The target is a transcriptional regulator of the PadR family: MESIGQNLINNKGKCSCEGYNLDKLIQPKILVLLNKHHEGLHGYRIIEVLNQQPLWNEPADSTGIYRALKTMEDKKLLQSDWDTSGAGPAKKIYRITETGRTCLANWVKTLKKYQESILQILSDYEN

The starting design is a 64-residue minibinder: MESLIEALRRARNPMEVFSALDYAEDQGNPAAEEVLSLHDESGGKISVAEMIRLAREFHRRYYQ

Co-folded model of the target and the binder:
């Protein structure tokens, strides 16, 4: 007779309807940004730019962006060089690769389809 | 040139800590390799402060 209520009670009080757990699209945002900056960007600048326009109510954190950059470099979507010219520790400069541009083109197609799906949901509500 | 410990002492933000560890790992530093491996295995849950503490601990292990 014990209910399924334990699963409901285990919710953390955050509702998905406020955008929690939605994909933050960090990888395509990084690819778009670096495609506009062929000279490359330091990691701290990438974090700075991404945090100016968060998709949801949560800005991307440094750890998440660092791990995304590392993963994308391992997949050869990005390449990096060390910049040792400034004060402080050596810093990586990240650049998009040709493989990364191909991946970005695929992302653009995927995001356009996602946009169409979102628009259909909104239209269904209104009509 | 600049040791891992000196680079971490001078780091002023999380990205500089990550960069110091990455650079040291690239140069073959076993303490940096171990810290970065633990960070990755944790899914990034190890804080920046803990990474610095572990780097100092592992440095003593390899160079003491």
């Amino acid at each position: 007779m014990e209910s399924i209520g334990q699963n409901l009670i285990n919710n953390k009080g955050k509702c998905s309807c406020e955008g929690y757990n939605l994909d933050k699209l960090i990888q395509p945002k990084i690819l778009v940004l670096l495609n506009k900056h062929h000279e490359g960007l330091h990691g701290y600048r990438i974090i700075e730019v991404l945090n100016q326009q968060p998709l949801w109510n949560e800005p991307a954190d440094s750890t998440g962006i660092y791990r995304a950059l590392k993963t994308m470099e391992d997949k050869k979507l990005l390449q990096s060089d060390w910049d040792t010219s400034g004060a402080g520790p050596a810093k990586k400069i990240y650049r998009i690769t040709e493989t990364g541009r191909t991946c970005l083109a695929n992302w653009v197609k995927t995001l356009k389809k996602y946009q169409e799906s979102i628009l259909q949901i909104l239209s269904d509500y209104e009509n | 040139m600049e040791s891992l410990i000196e680079a971490l002492r001078r780091a002023r933000n999380p990205m500089e800590v990550f960069s110091a560890l990455d650079y040291a790992e690239d140069q073959g530093n076993p303490a940096a390799e171990e810290v970065l491996s633990l960070h990755d295995e944790s899914g990034g849950k190890i804080s920046v402060a803990e990474m610095i503490r572990l780097a100092r601990e592992f440095h003593r292990r390899y160079y003491q």

The target site has a helical part, including Gly43, Tyr44, Ile47, Ser62, Thr63, Tyr66, Arg67 and Lys70, and a part made of strands (Trp82, Lys91, Lys92) and a loop (Gly88 to Ala90). It mixes aromatic surfaces with positive charges. The binder meets it mainly through helix 2, with help from helices 1 and 3. All structures and binding effects described here are computed predictions, not measurements.

Round 1 makes M15V and D26L in helix 2, and predicted affinity decreases sharply. The binder's Met15 rests against target Gly43 and Ile47, while its Asp26 only grazes target Trp82. The variant cannot be placed reliably. Valine may lack methionine's reach, but the two replacements are not separated.

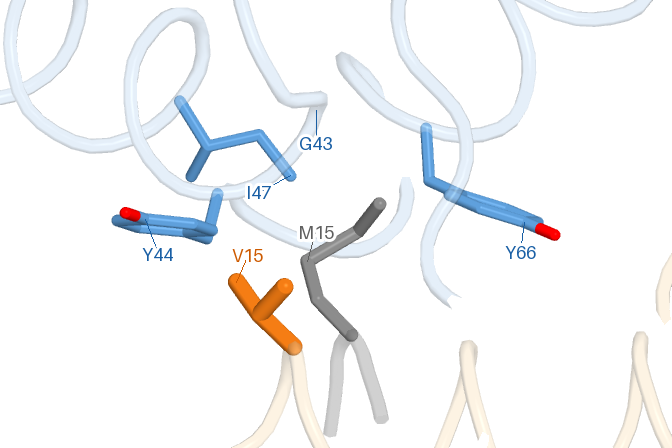
M15V is shown with the old side chain in gray, the new one in orange, and target Gly43, Tyr44, Ile47 and Tyr66 in blue. Each close-up shows one of several predicted models, with close polar atoms joined by dashes; the text counts only contacts that most of the models share.

Round 2 tries D40Y in helix 3, which is predicted to diminish binding. Asp40 forms a salt bridge with target Arg67, and no dependable pose emerges with tyrosine. A neutral ring cannot supply that charge pairing, which probably explains the loss.

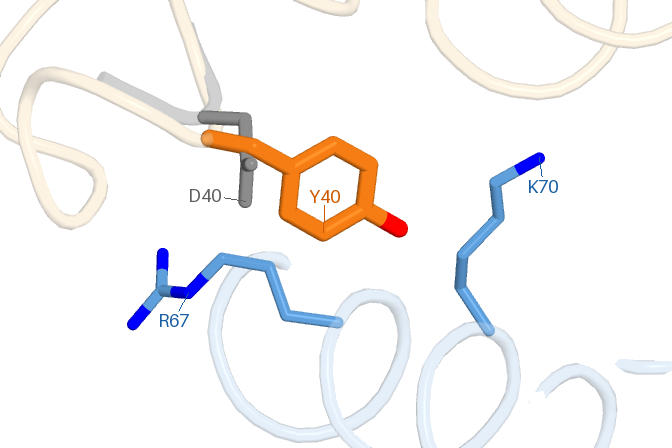
D40Y is shown with target Arg67 and Lys70.

In round 3, F18I in helix 2 greatly decreases predicted affinity. Phe18 lies against target Thr63 and Tyr66, and this replacement alone leaves the binding mode uncertain. Isoleucine is also hydrophobic, so the ring's size and flat shape seem to matter.

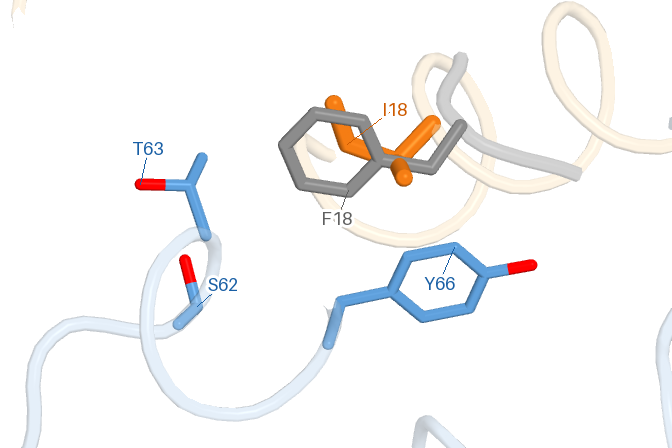
F18I appears beside target Ser62, Thr63 and Tyr66.

Round 4 combines P14H, E16F and Y23H, and is predicted to diminish binding severely. Along helix 2, Pro14 touches target Ser62, Glu16 meets target Pro89, and Tyr23 covers target Trp82, Thr84 and Ala90. With three changes and no trustworthy pose, the cause stays open.

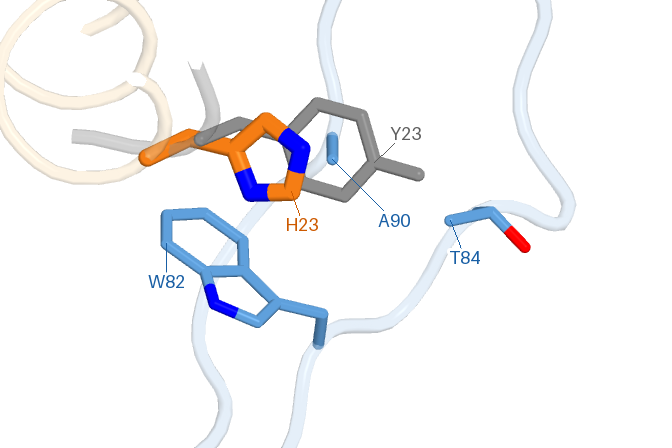
Y23H is drawn with target Trp82, Thr84 and Ala90.

With P14T and D22Y in round 5, predicted affinity decreases steeply. Asp22, in helix 2, hydrogen-bonds to target Tyr66, touches target Trp82 and pairs with target Lys70. The variant has no reliable placement. Trading a compact acid for a bulky ring could be responsible, as could losing the proline.

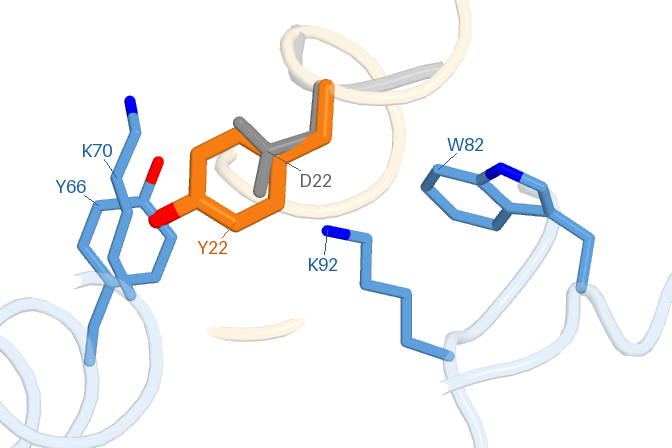
D22Y is laid onto the earlier design's pose, with target Tyr66, Lys70, Trp82 and Lys92.

Round 6 brings R10Q in helix 1 and D26E in helix 2, a pair predicted to boost binding. Gln10 settles against target Gly88, which arginine only brushed. Glu26, one carbon longer than aspartate, now leans on target Trp82 and hydrogen-bonds to it. Either gain may contribute, and both replacements enter the running best.

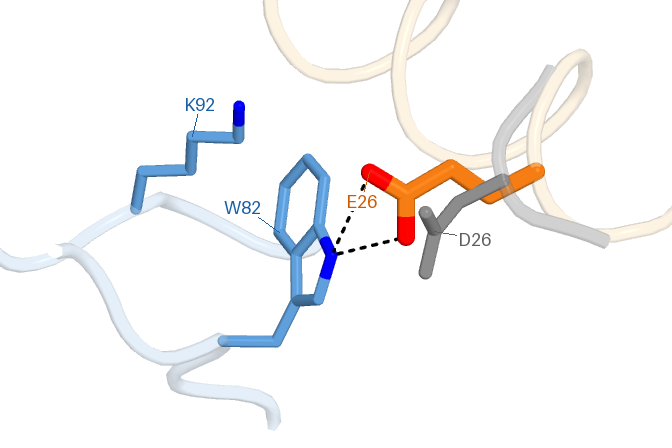
D26E is shown with target Trp82 and Lys92.

Round 7 introduces L36Y in helix 3, and predicted affinity decreases greatly. Leu36 makes only glancing contact with target Tyr66, yet the variant has no credible pose. There may be too little room for a larger, more polar side chain.

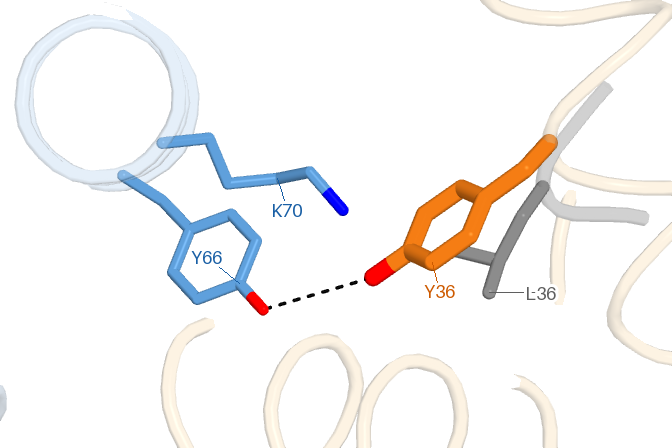
L36Y appears with target Tyr66 and Lys70.

In round 8, E16K, F18W and Y23S are together predicted to diminish binding strongly. In the running best, Glu16 forms a salt bridge with target Lys91, which lysine would be expected to repel. The binder also gains bulk at position 18 and loses its ring against target Trp82 and Ala90. Any of these could matter, and the new arrangement is uncertain.

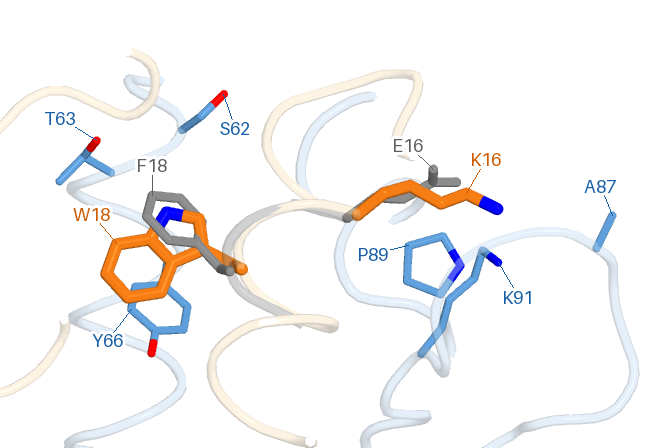
F18W and E16K are laid onto the earlier design's pose, with target Ser62, Thr63, Tyr66, Ala87, Pro89 and Lys91.

Round 9 makes D22P alone, and predicted affinity decreases. Proline still touches target Trp82 but gives up the hydrogen bond to target Tyr66 and the salt bridge to target Lys70. The binder's Met15 also loses contact with that tyrosine. Both the missing carboxylate and proline's tendency to distort helices are plausible causes.

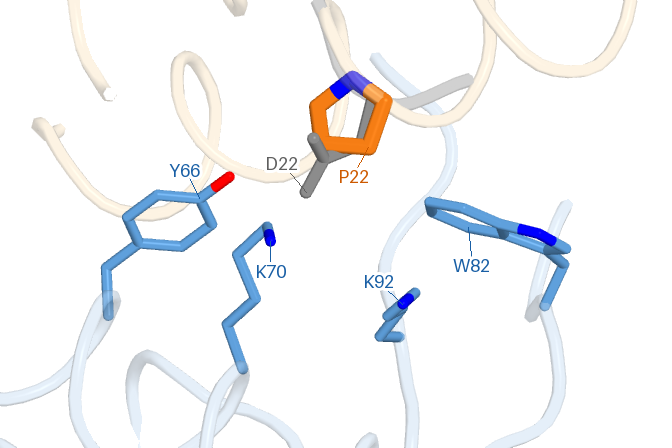
D22P is drawn with target Tyr66, Lys70, Trp82 and Lys92.

Round 10 places G43A and G44A in a binder loop and is predicted to diminish binding. Both glycines skim target Arg67, and the second also target Thr63, whereas the alanines make no lasting contact. Target Lys70 switches its salt bridge from binder Asp22 to Asp40. The loop may need glycine's backbone freedom.

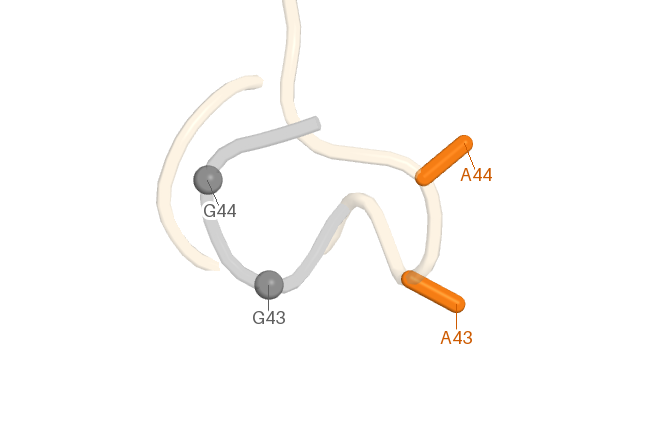
G44A and G43A are shown with the old binder laid onto the new pose.

Round 11 joins E33A and H39F in helix 3 with E57I in helix 4, and predicted affinity increases. Phe39 keeps histidine's contacts with target Tyr66 and Arg67 and adds target Thr63. Binder positions 33 and 57 have no persistent target contact before or after. Broader nonpolar packing by Phe39 is a reasonable explanation, though its effect is not isolated. All three are carried forward.

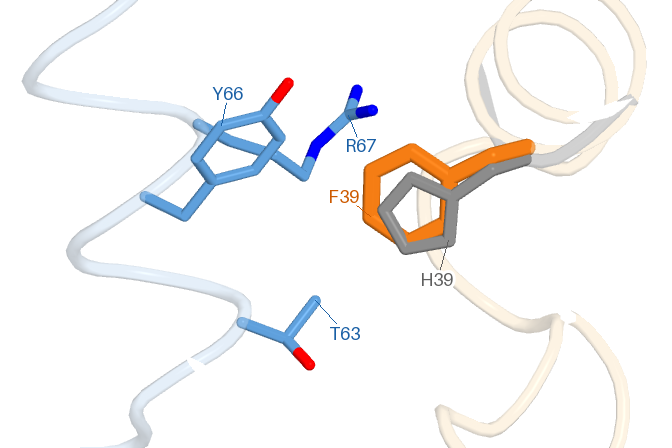
H39F appears with target Thr63, Tyr66 and Arg67.

In round 12, S19V in helix 2 is predicted to diminish binding greatly. Ser19 lightly touches target Trp82, Ala90, Lys91 and Lys92, and valine presses more closely on Trp82 and Lys91. Binder Asp22 gains a salt bridge to target Lys92, while binder Glu16 leaves target Pro89. These contacts do not explain so large a loss.

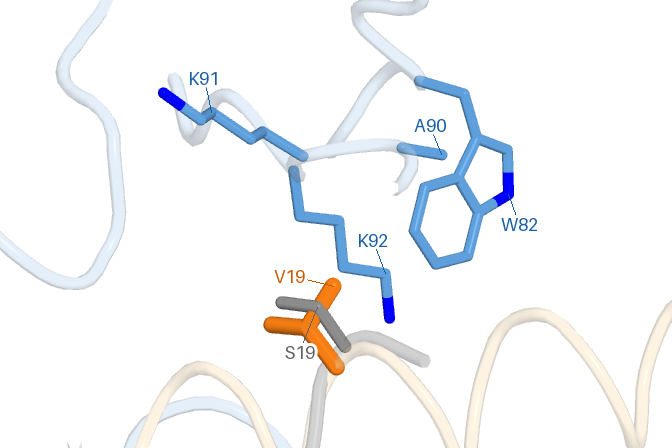
S19V is shown with target Trp82, Ala90, Lys91 and Lys92.

Round 13 pairs Y23F with F39Y, and predicted affinity decreases sharply. Without its hydroxyl, binder residue 23 loses target Thr84. Tyr39 hydrogen-bonds to the backbone of target Thr63 and Arg67 but no longer nestles against Thr63. The new bonds may not repay the cost of taking a hydroxyl out of water, although either replacement could be at fault.

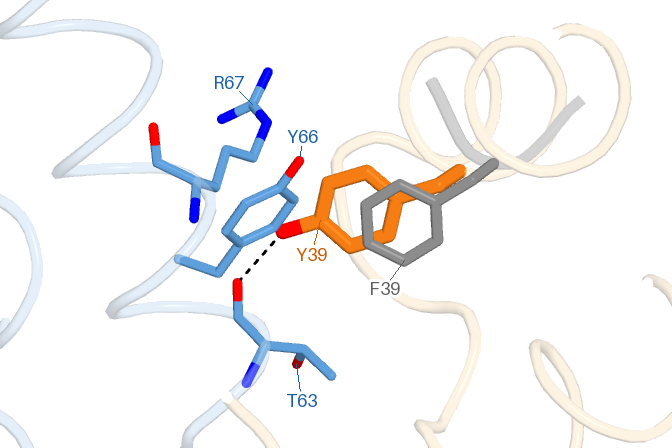
F39Y is drawn with target Thr63, Tyr66 and Arg67.

Round 14 tries S19D, which is predicted to boost binding. Where serine made only light contact, Asp19 fits against target Trp82, Lys91 and Lys92 and hydrogen-bonds to the Lys92 backbone. Binder Gln10 also reaches target Pro89. Binder Asp22 and Glu16 change just as they did with valine, so those shifts cannot explain the difference. More likely, a small acid suits an available backbone group and two lysines better than a branched nonpolar side chain does. S19D joins the running best.

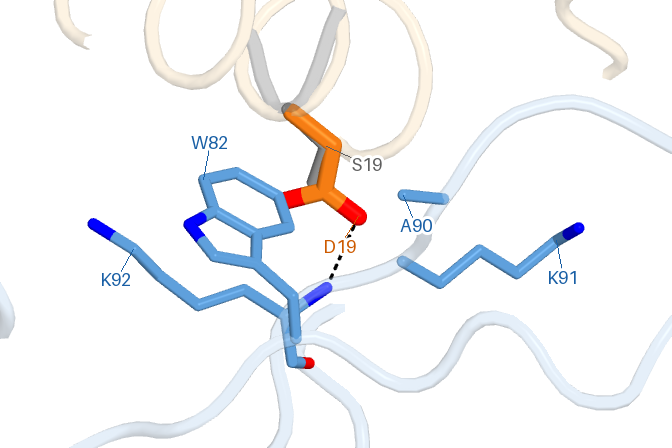
S19D appears with target Trp82, Ala90, Lys91 and Lys92.

With M15W, F18I and D40S in round 15, predicted affinity decreases. Trp15 gains target Ser62, Ile65 and Leu69 but loses Ile47. Ile18 trades target Thr63 for Ser62, and Ser40 drops the salt bridge to target Arg67. Binder Gln10, Pro14 and Glu16 lose contacts too, suggesting that the large ring's new contacts do not offset the disruption elsewhere.

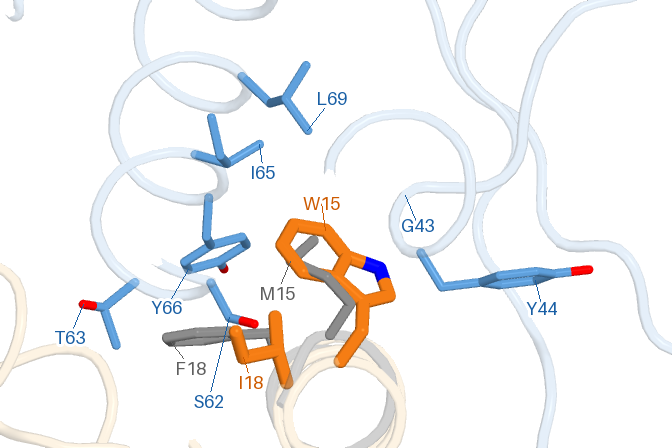
M15W and F18I are shown with target Gly43, Tyr44, Ser62, Thr63, Ile65, Tyr66 and Leu69.

Round 16 makes Q27R in helix 2 and H59N in helix 4, leaving predicted affinity essentially unchanged. Neither position engages the target steadily in either form, which fits the outcome. The pair is not kept.

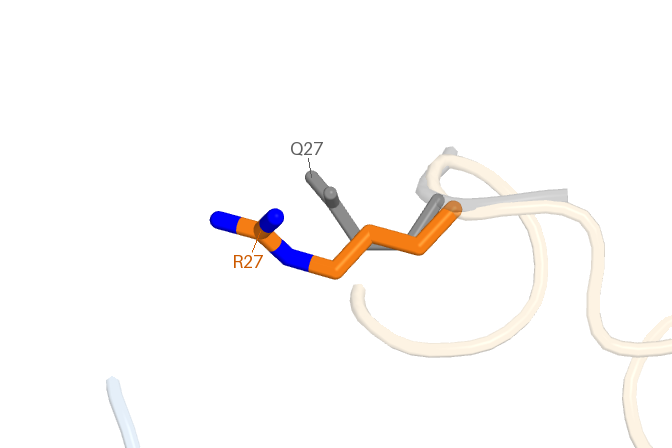
Q27R is shown with no target residue near enough to draw.

In round 17, P14Q, F18H and F39E are predicted to diminish binding severely. Gln14 adds a hydrogen bond to target Ser62, and Glu39 forms a salt bridge with target Arg67. However, His18 loses target Thr63, position 39 gives up its packing, and binder Asp19 sits less snugly against target Lys92. The polar gains seem a poor exchange for two phenyl rings.

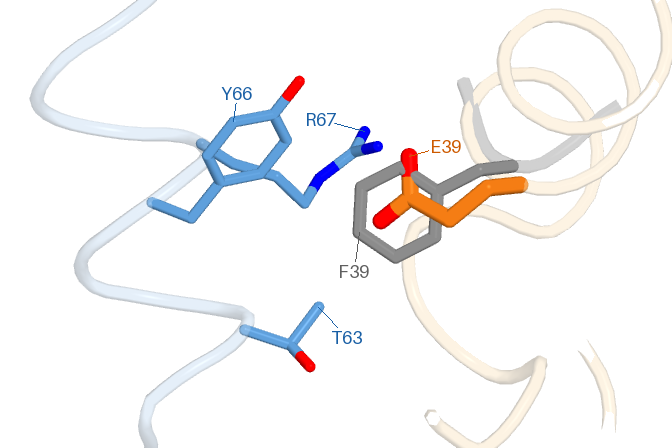
F39E is drawn with target Thr63, Tyr66 and Arg67.

Round 18 makes V35A in helix 3 and M51V in helix 4, and predicted affinity decreases. Neither position holds a target contact, yet binder Phe39 comes away from target Thr63, Tyr66 and Arg67. New backbone hydrogen bonds, from binder Asp40 to target Arg67 and from binder Gly43 and Gly44 to target Thr63, apparently do not compensate. The smaller side chains may weaken the internal support for helix 3.

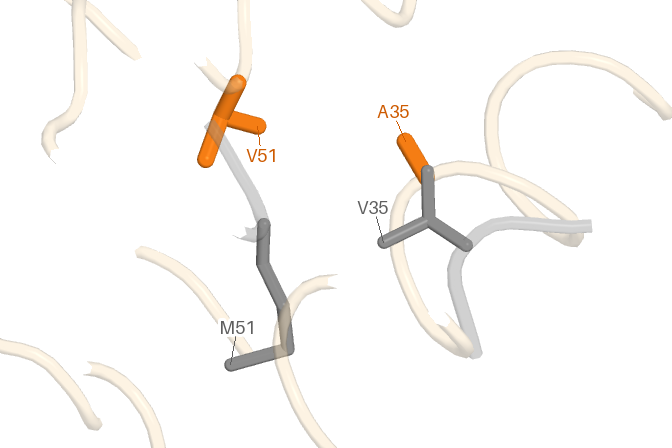
V35A and M51V are shown with no target residue near enough to draw.

The best design overall comes from round 14 and carries R10Q, S19D, D26E, E33A, H39F and E57I. It is predicted to bind far better than the starting design: MESLIEALRQARNPMEVFDALDYAEEQGNPAAAEVLSLFDESGGKISVAEMIRLARIFHRRYYQ

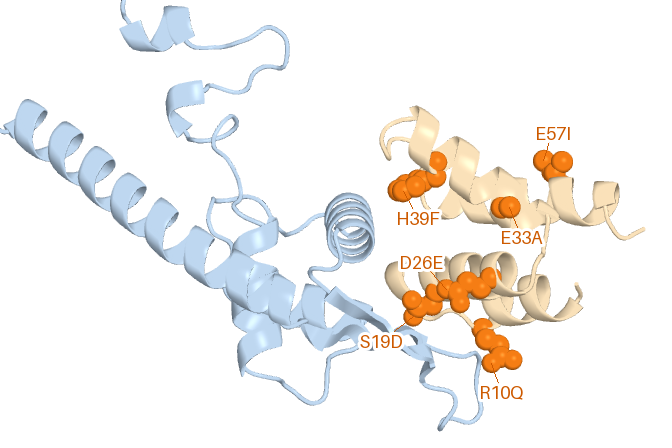
The whole final complex has the target in pale blue, the binder in pale orange, and side chains that differ from the start as orange spheres.

Against this target, the predictions favor nonpolar packing around its Tyr66, bordered by acidic side chains. Binder Met15 reaches target Gly43, Tyr44, Ile47 and Tyr66, while phenylalanines at binder positions 18 and 39 cover target Thr63 and Tyr66. Binder Tyr23 lies against target Trp82 and Ala90. At the edges, binder Pro14 meets target Ser62, and binder Ala7 and Gln10 meet target Pro89.

The favored acids each have a partner: binder Asp19 with the target's Lys92 backbone, Asp22 with its Tyr66 and Lys92, Glu26 with its Trp82, and Asp40 with its Arg67. Single replacements support the choices at binder positions 18, 19, 22 and 40, while the others rest on combined changes or modelled contacts alone.

On the binder, the predictions argue against isoleucine at 18, valine at 19, proline at 22 and tyrosine at 36 or 40. With less certainty, they disfavor tyrosine or glutamate at 39, replacing the loop glycines, and shrinking Val35 and Met51 together. Added hydrogen bonds and salt bridges are not favored here when they come at the expense of the aromatic packing.